# Designing a minibinder against a GIY-YIG nuclease family protein

The target is a GIY-YIG nuclease family protein from Vibrionaceae.

Target sequence: MNFNYLIYKITRKSDGKHYVGVTRRALDVRVSFHWTEAKVKGVNPNGLAVALRTARQNGQKFEDCFNAKVLEEIVCNKNYALERERFYVENLGTMAPNGFNIQPGGSSAGAIENG

Starting binder sequence: SKEKVFKENPEFAGLPPEAKEVVAGMFITMQAFPPEEQEEFKARFHAAFKKNRGKSEEVLLQELFKVFKLFVEQ

Every structure and binding outcome described here is a computational prediction, not a measurement.

## Round 1: p.Glu58Ile

Does the p.Glu58Ile variant bind less well than the reference, meaning the best design so far, here the starting binder? Yes, it is predicted to bind far less well.

Binder Glu58, in helix 4, rests against Lys41 in a target loop, whereas isoleucine only grazes target Lys39 and Val40. Binder Gln62 shifts its hydrogen bond from the backbone of target Lys41 to that of Val40 and leaves target Val43, while binder Lys69 comes close to the like-charged Lys41. These changes seem to outweigh a new salt bridge from binder Glu18 to target Lys39. Glu58 stays.

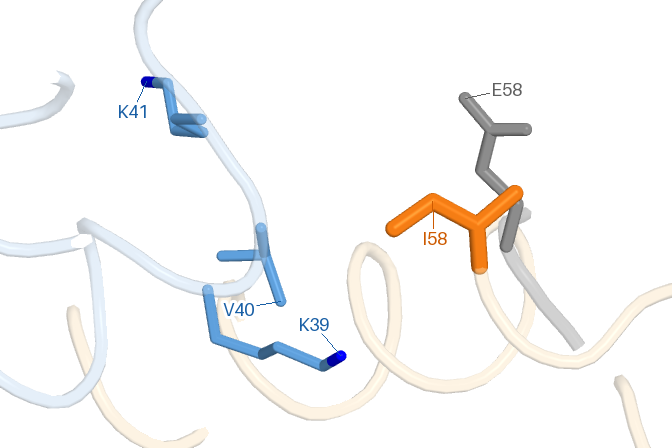
The p.Glu58Ile site, with the old side chain in gray, the new one in orange and target Lys39, Val40 and Lys41 in blue. The close-ups each come from a single predicted structure, whose polar contacts are dashed; the discussion ignores those that don't recur across predictions.

## Round 2: p.Leu61Tyr

What does p.Leu61Tyr do to complex formation? Complex formation is predicted to be strongly disfavored.

Binder Leu61, in helix 4, only brushes target Val40, yet with tyrosine the binder cannot be placed reliably on the target. The larger ring may not fit, though there are no dependable contacts to confirm this. Leu61 is retained.

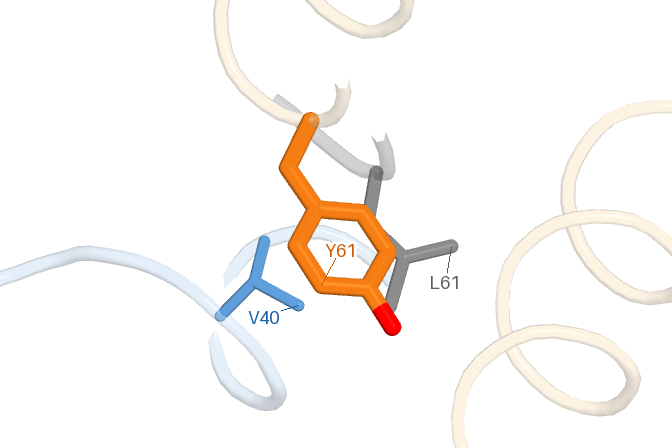
The p.Leu61Tyr site with target Val40.

## Round 3: p.Glu58Asp

How would you characterize the effect of p.Glu58Asp? It is favorable: predicted binding improves.

Binder Asp58 lies against target Lys41, just as glutamate does, so the contacts alone do not explain the gain. Unlike isoleucine, aspartate keeps a negative charge beside the lysine, and its shorter chain may be easier to accommodate. This variant becomes the reference.

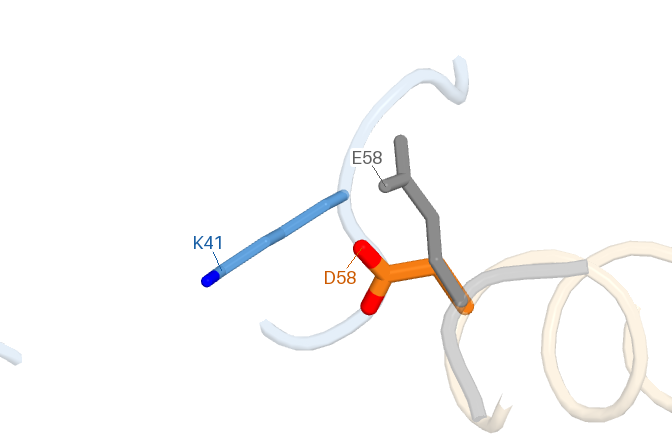
The p.Glu58Asp site with target Lys41.

## Round 4: p.Phe65Leu

What would you expect p.Phe65Leu to do to binding strength, if anything? It is predicted to weaken it greatly.

From helix 4, binder Phe65 reaches target Phe33, Thr36, Glu37, Val40 and Val43, spanning a helix and the following loop. Leucine keeps only Glu37 and Val40 of that patch, and binder Val72 loses its backbone hydrogen bond to target Arg25. Being hydrophobic is apparently not enough without the breadth of the ring. Phe65 stays.

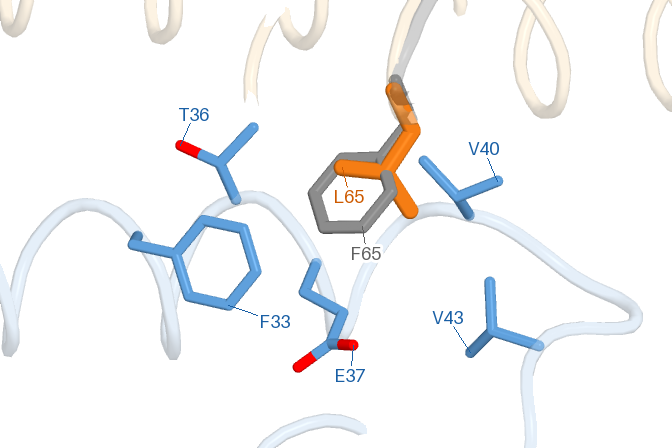
The p.Phe65Leu site with target Phe33, Thr36, Glu37, Val40 and Val43.

## Round 5: p.Gln62Ser

Will the target be bound less tightly after p.Gln62Ser? Yes, much less tightly, according to the prediction.

Binder Gln62, in helix 4, hydrogen-bonds to the backbone of target Lys41 and leans on target Val43. Serine merely skims target Val40, and binder Phe65 loses Val43 too. Although polar, serine is probably too short to hold this loop. The reference is unchanged.

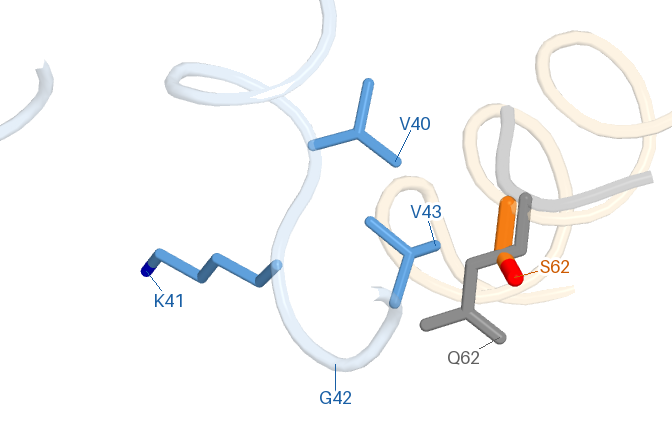
The p.Gln62Ser site with target Val40, Lys41, Gly42 and Val43.

## Round 6: p.Lys69Arg

Does the p.Lys69Arg variant bind less well than the reference? No, it is predicted to bind about as well.

At this helix 4 position, lysine and arginine both lie against target Phe33. Each offers a long, positively charged chain suited to an aromatic face, which may make them interchangeable. With no clear gain, the binder keeps Lys69.

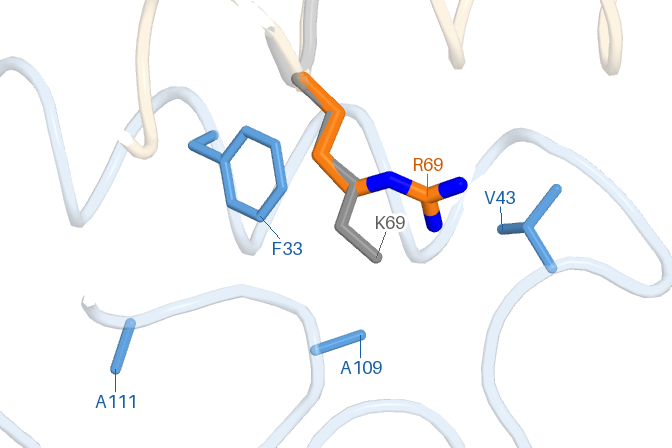
The p.Lys69Arg site with target Phe33, Val43, Ala109 and Ala111.

## Round 7: p.Phe33Tyr

How does complex formation respond to p.Phe33Tyr? It is predicted to be heavily disfavored.

The binder's own Phe33 sits in a loop, against target Arg25 and Val29. Tyrosine adds just a hydroxyl, yet no trustworthy arrangement of the complex emerges. The hydroxyl might crowd the site or be costly to bury, but that is conjecture. The substitution is dropped.

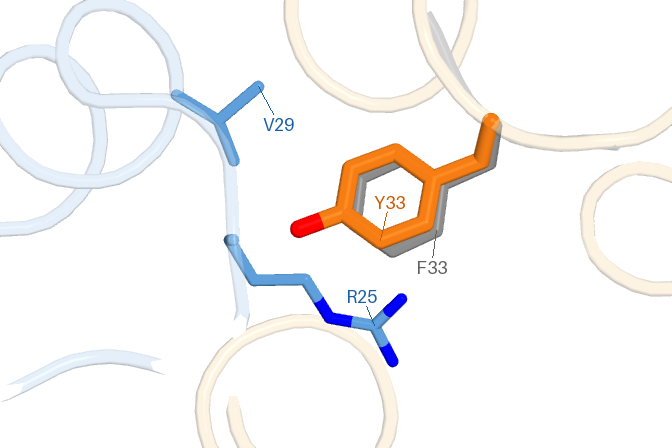
The p.Phe33Tyr variant laid onto the earlier design's pose, with target Arg25 and Val29.

## Round 8: p.Glu37Ser

What kind of effect does p.Glu37Ser have? An unfavorable one: modeled binding suffers.

Binder Glu37, in helix 3, forms a salt bridge with target Arg25. Serine, short and uncharged, makes no lasting contact with the target, so the missing charge pair is the likely cause. The glutamate stays.

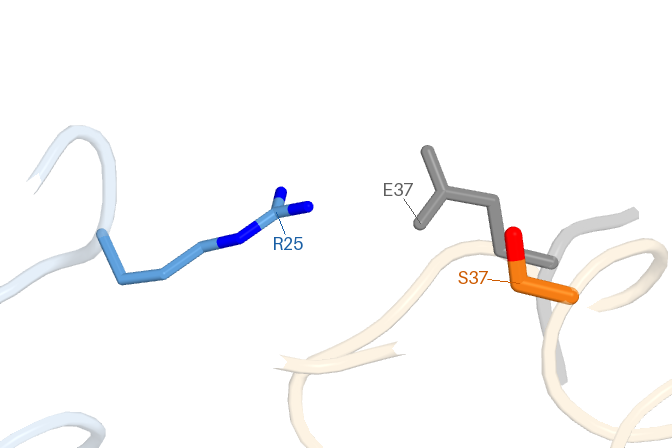
The p.Glu37Ser site with target Arg25.

## Round 9: p.Gln62Glu

What, if anything, should p.Gln62Glu do to the strength of binding? It is expected to weaken it.

Glutamate has glutamine's reach but lacks the amide that can donate a hydrogen bond to a backbone carbonyl. The bond to target Lys41 disappears, leaving a faint touch on target Val40. Binder Asp58 also parts from Lys41, and binder Phe65 from target Val43. Together with serine, this suggests that position 62 needs both length and a donor. Gln62 remains.

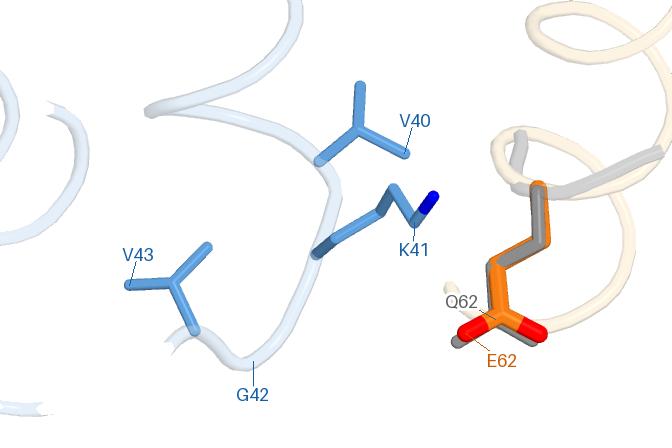
The p.Gln62Glu site with target Val40, Lys41, Gly42 and Val43.

## Round 10: p.Phe71Ile

Will the target be held less tightly after p.Phe71Ile? No, it is predicted to be held more tightly.

Binder residue 71, near the end of helix 4, makes a backbone hydrogen bond to target Arg25 with either side chain. Elsewhere, binder Thr29 loses contact with target Val29, and binder Glu73 with target Phe33, so the contacts do not account for the improvement. Ile71 joins Asp58 in the new reference.

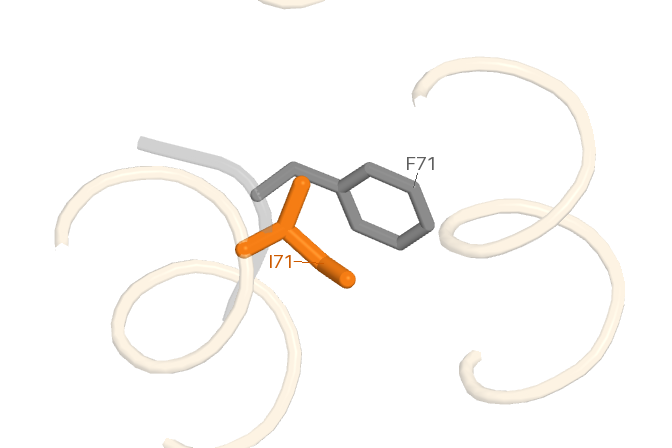
The p.Phe71Ile site, with no target residue near enough to be drawn.

## Round 11: p.Glu73Gln

Does the p.Glu73Gln variant bind less well than the reference? Yes, its computed binding is poorer.

Binder Glu73, in helix 4, forms a salt bridge with target Arg30. Glutamine makes only glancing contact with target Arg30, Phe33, Ile112 and Asn114. Because the side chains are so similar in size, the loss points to charge. Glu73 stays.

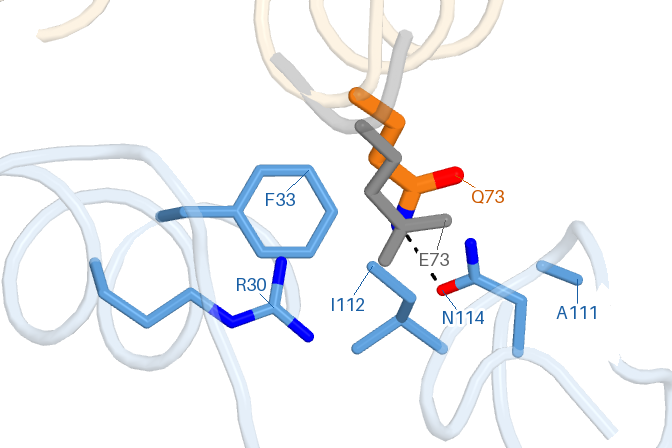
The p.Glu73Gln site with target Arg30, Phe33, Ala111, Ile112 and Asn114.

## Round 12: p.Glu37Tyr

What outcome would you predict for complex formation with p.Glu37Tyr? Formation is predicted to be disfavored.

The salt bridge from binder Glu37 to target Arg25 gives way to a marginal touch. Binder Ile71 also loses its backbone hydrogen bond to that arginine, and binder Phe65 leaves target Thr36. Neither a small nor a large neutral residue matches glutamate, which suggests that its charge matters. The reference stands.

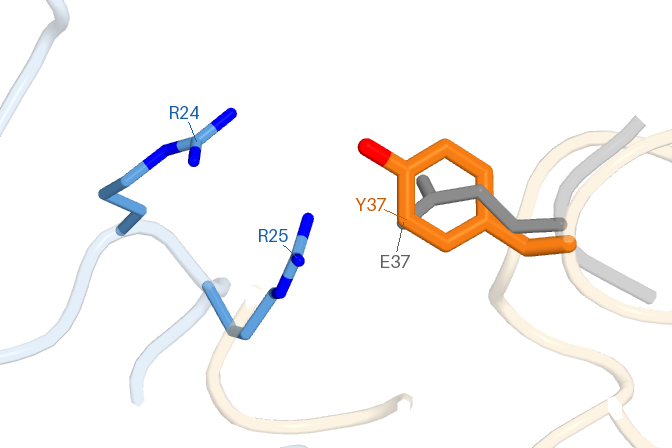
The p.Glu37Tyr site with target Arg24 and Arg25.

## Round 13: p.Phe65Ala

How would you describe the effect of p.Phe65Ala? It is unfavorable: predicted binding declines.

Of the broad patch covered by binder Phe65, alanine retains only target Val40. Binder Met26 loses target Thr36, and a new hydrogen bond from binder Thr29 to target Ser32 does not appear to compensate. As with leucine, lost coverage is the probable cause. Leucine's larger drop is relative to a different reference, so the two are not directly comparable. Phe65 is kept.

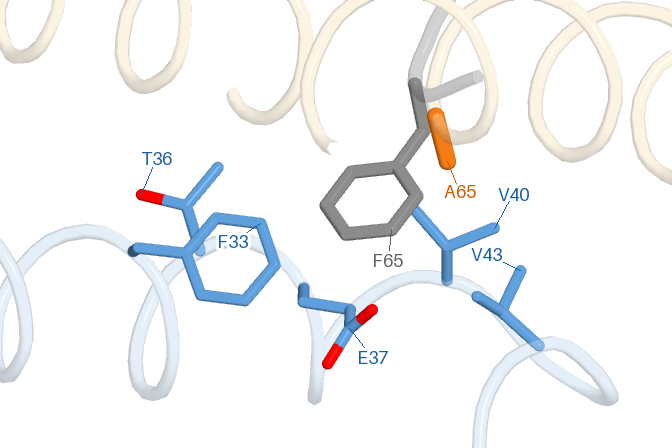
The p.Phe65Ala site with target Phe33, Thr36, Glu37, Val40 and Val43.

## Round 14: p.Glu73Ser

Would you expect p.Glu73Ser to change binding strength? It is predicted to weaken it.

Binder Ser73 scarcely reaches target Arg30 and cannot replace the glutamate's salt bridge. As with glutamine, polarity without charge seems insufficient. The substitution is set aside.

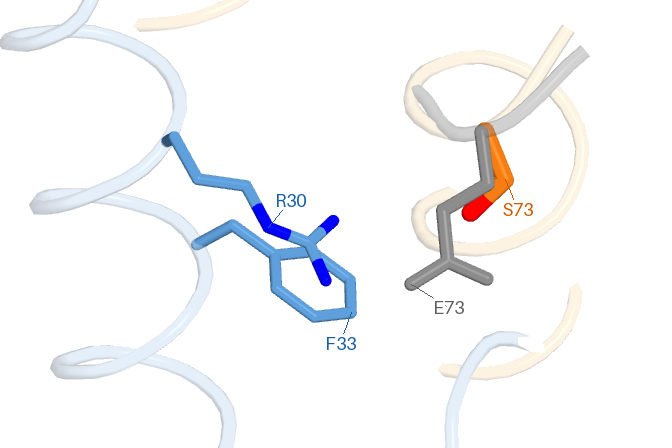
The p.Glu73Ser site with target Arg30 and Phe33.

## Round 15: p.Gly25Ser

Will the target be bound less tightly after p.Gly25Ser? No, modeled binding is tighter.

Binder Gly25, in helix 2, has no persistent contact with the target. Serine nestles against target Thr36 and hydrogen-bonds to it, so the gain plausibly comes from filling a small gap with a matching polar group. Ser25 is carried into the reference alongside Asp58 and Ile71.

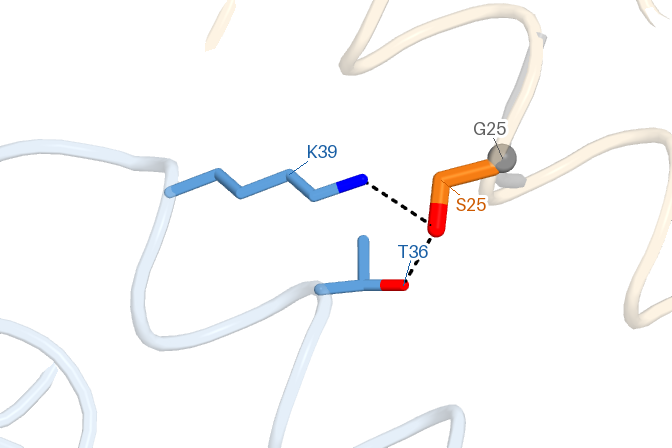
The p.Gly25Ser site with target Thr36 and Lys39.

## Round 16: p.Glu73Trp

Does the p.Glu73Trp variant bind less well than the reference? Yes, it is predicted to bind far less well.

Binder Trp73 presses against target Arg30 and Phe33, but the salt bridge is gone. So are the hydrogen bond from binder Ser25 to target Thr36 and the backbone hydrogen bond between binder Gln74 and target Arg25. Beyond removing the charge, the bulky ring may nudge the binder out of position. Glu73 remains.

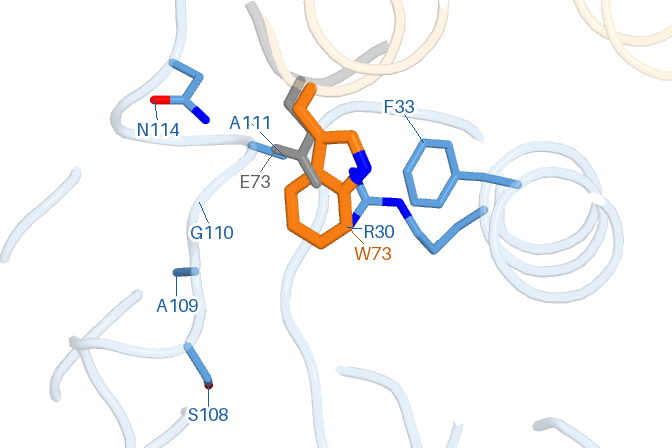
The p.Glu73Trp site with target residues including Arg30, Phe33, Ala111 and Asn114.

## Round 17: p.Phe33Leu

What happens to complex formation with p.Phe33Leu? It is predicted to be essentially unaffected.

Binder Leu33 keeps the contact with target Arg25 but not Val29, and binder Met26 and Phe65 both leave target Thr36. The contacts do not reveal why these losses cost so little. Given the tyrosine result, this position may tolerate a smaller nonpolar group better than a larger, more polar one. The reference keeps phenylalanine.

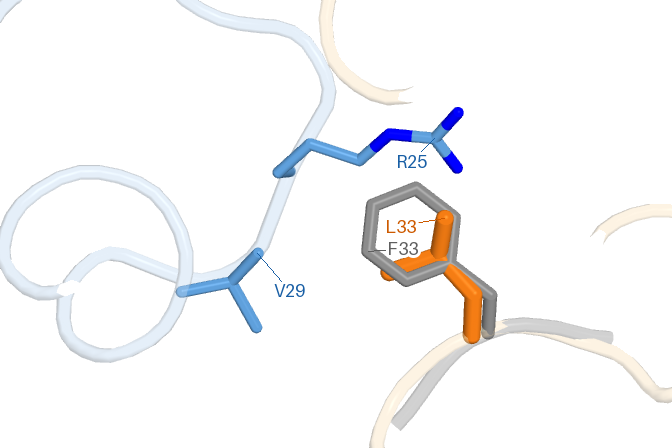
The p.Phe33Leu site with target Arg25 and Val29.

## The resulting design

The best design carries p.Gly25Ser+p.Glu58Asp+p.Phe71Ile. It is predicted to bind far better than the starting binder, and its interface is modeled with confidence.

Final binder sequence: SKEKVFKENPEFAGLPPEAKEVVASMFITMQAFPPEEQEEFKARFHAAFKKNRGKSEDVLLQELFKVFKLIVEQ

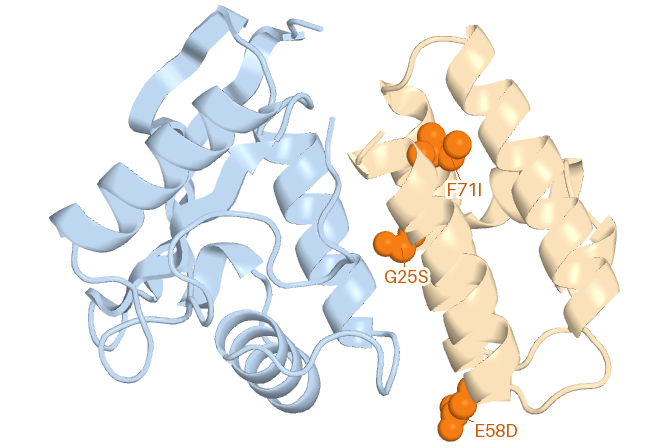
The whole final complex, with the target in pale blue, the binder in pale orange and the side chains that differ from the start as orange spheres.

## What this target wants from a binder

The predictions favor a broad aromatic side chain at binder position 65, covering target Phe33, Thr36, Glu37, Val40 and Val43. Binder Phe68, Lys69 and Val72 also gather around target Phe33, and arginine serves about equally at 69. Along binder helix 2, a small polar Ser25 pairs with target Thr36, flanked by the untested contact residues Val22, Met26 and Thr29.

Facing the target's positive charges, acids are favored: binder Glu37 for target Arg25 and binder Glu73 for target Arg30. Aspartate fares best of the residues tried at binder position 58, although its contact with target Lys41 is not a steady feature of the final interface. That target loop is engaged by binder Gln62, which appears to need both its length and its amide.

Binder position 33 suits a nonpolar phenylalanine or leucine, and position 71 prefers isoleucine to phenylalanine. Binder Ile71, Val72 and Gln74 make backbone hydrogen bonds to target Arg25, with Gln74 also reaching target Arg24.

On the binder, the predictions argue against neutralizing positions 37, 58 or 73, shrinking Phe65, shortening Gln62 or making it acidic, and placing tyrosine at 33 or 61.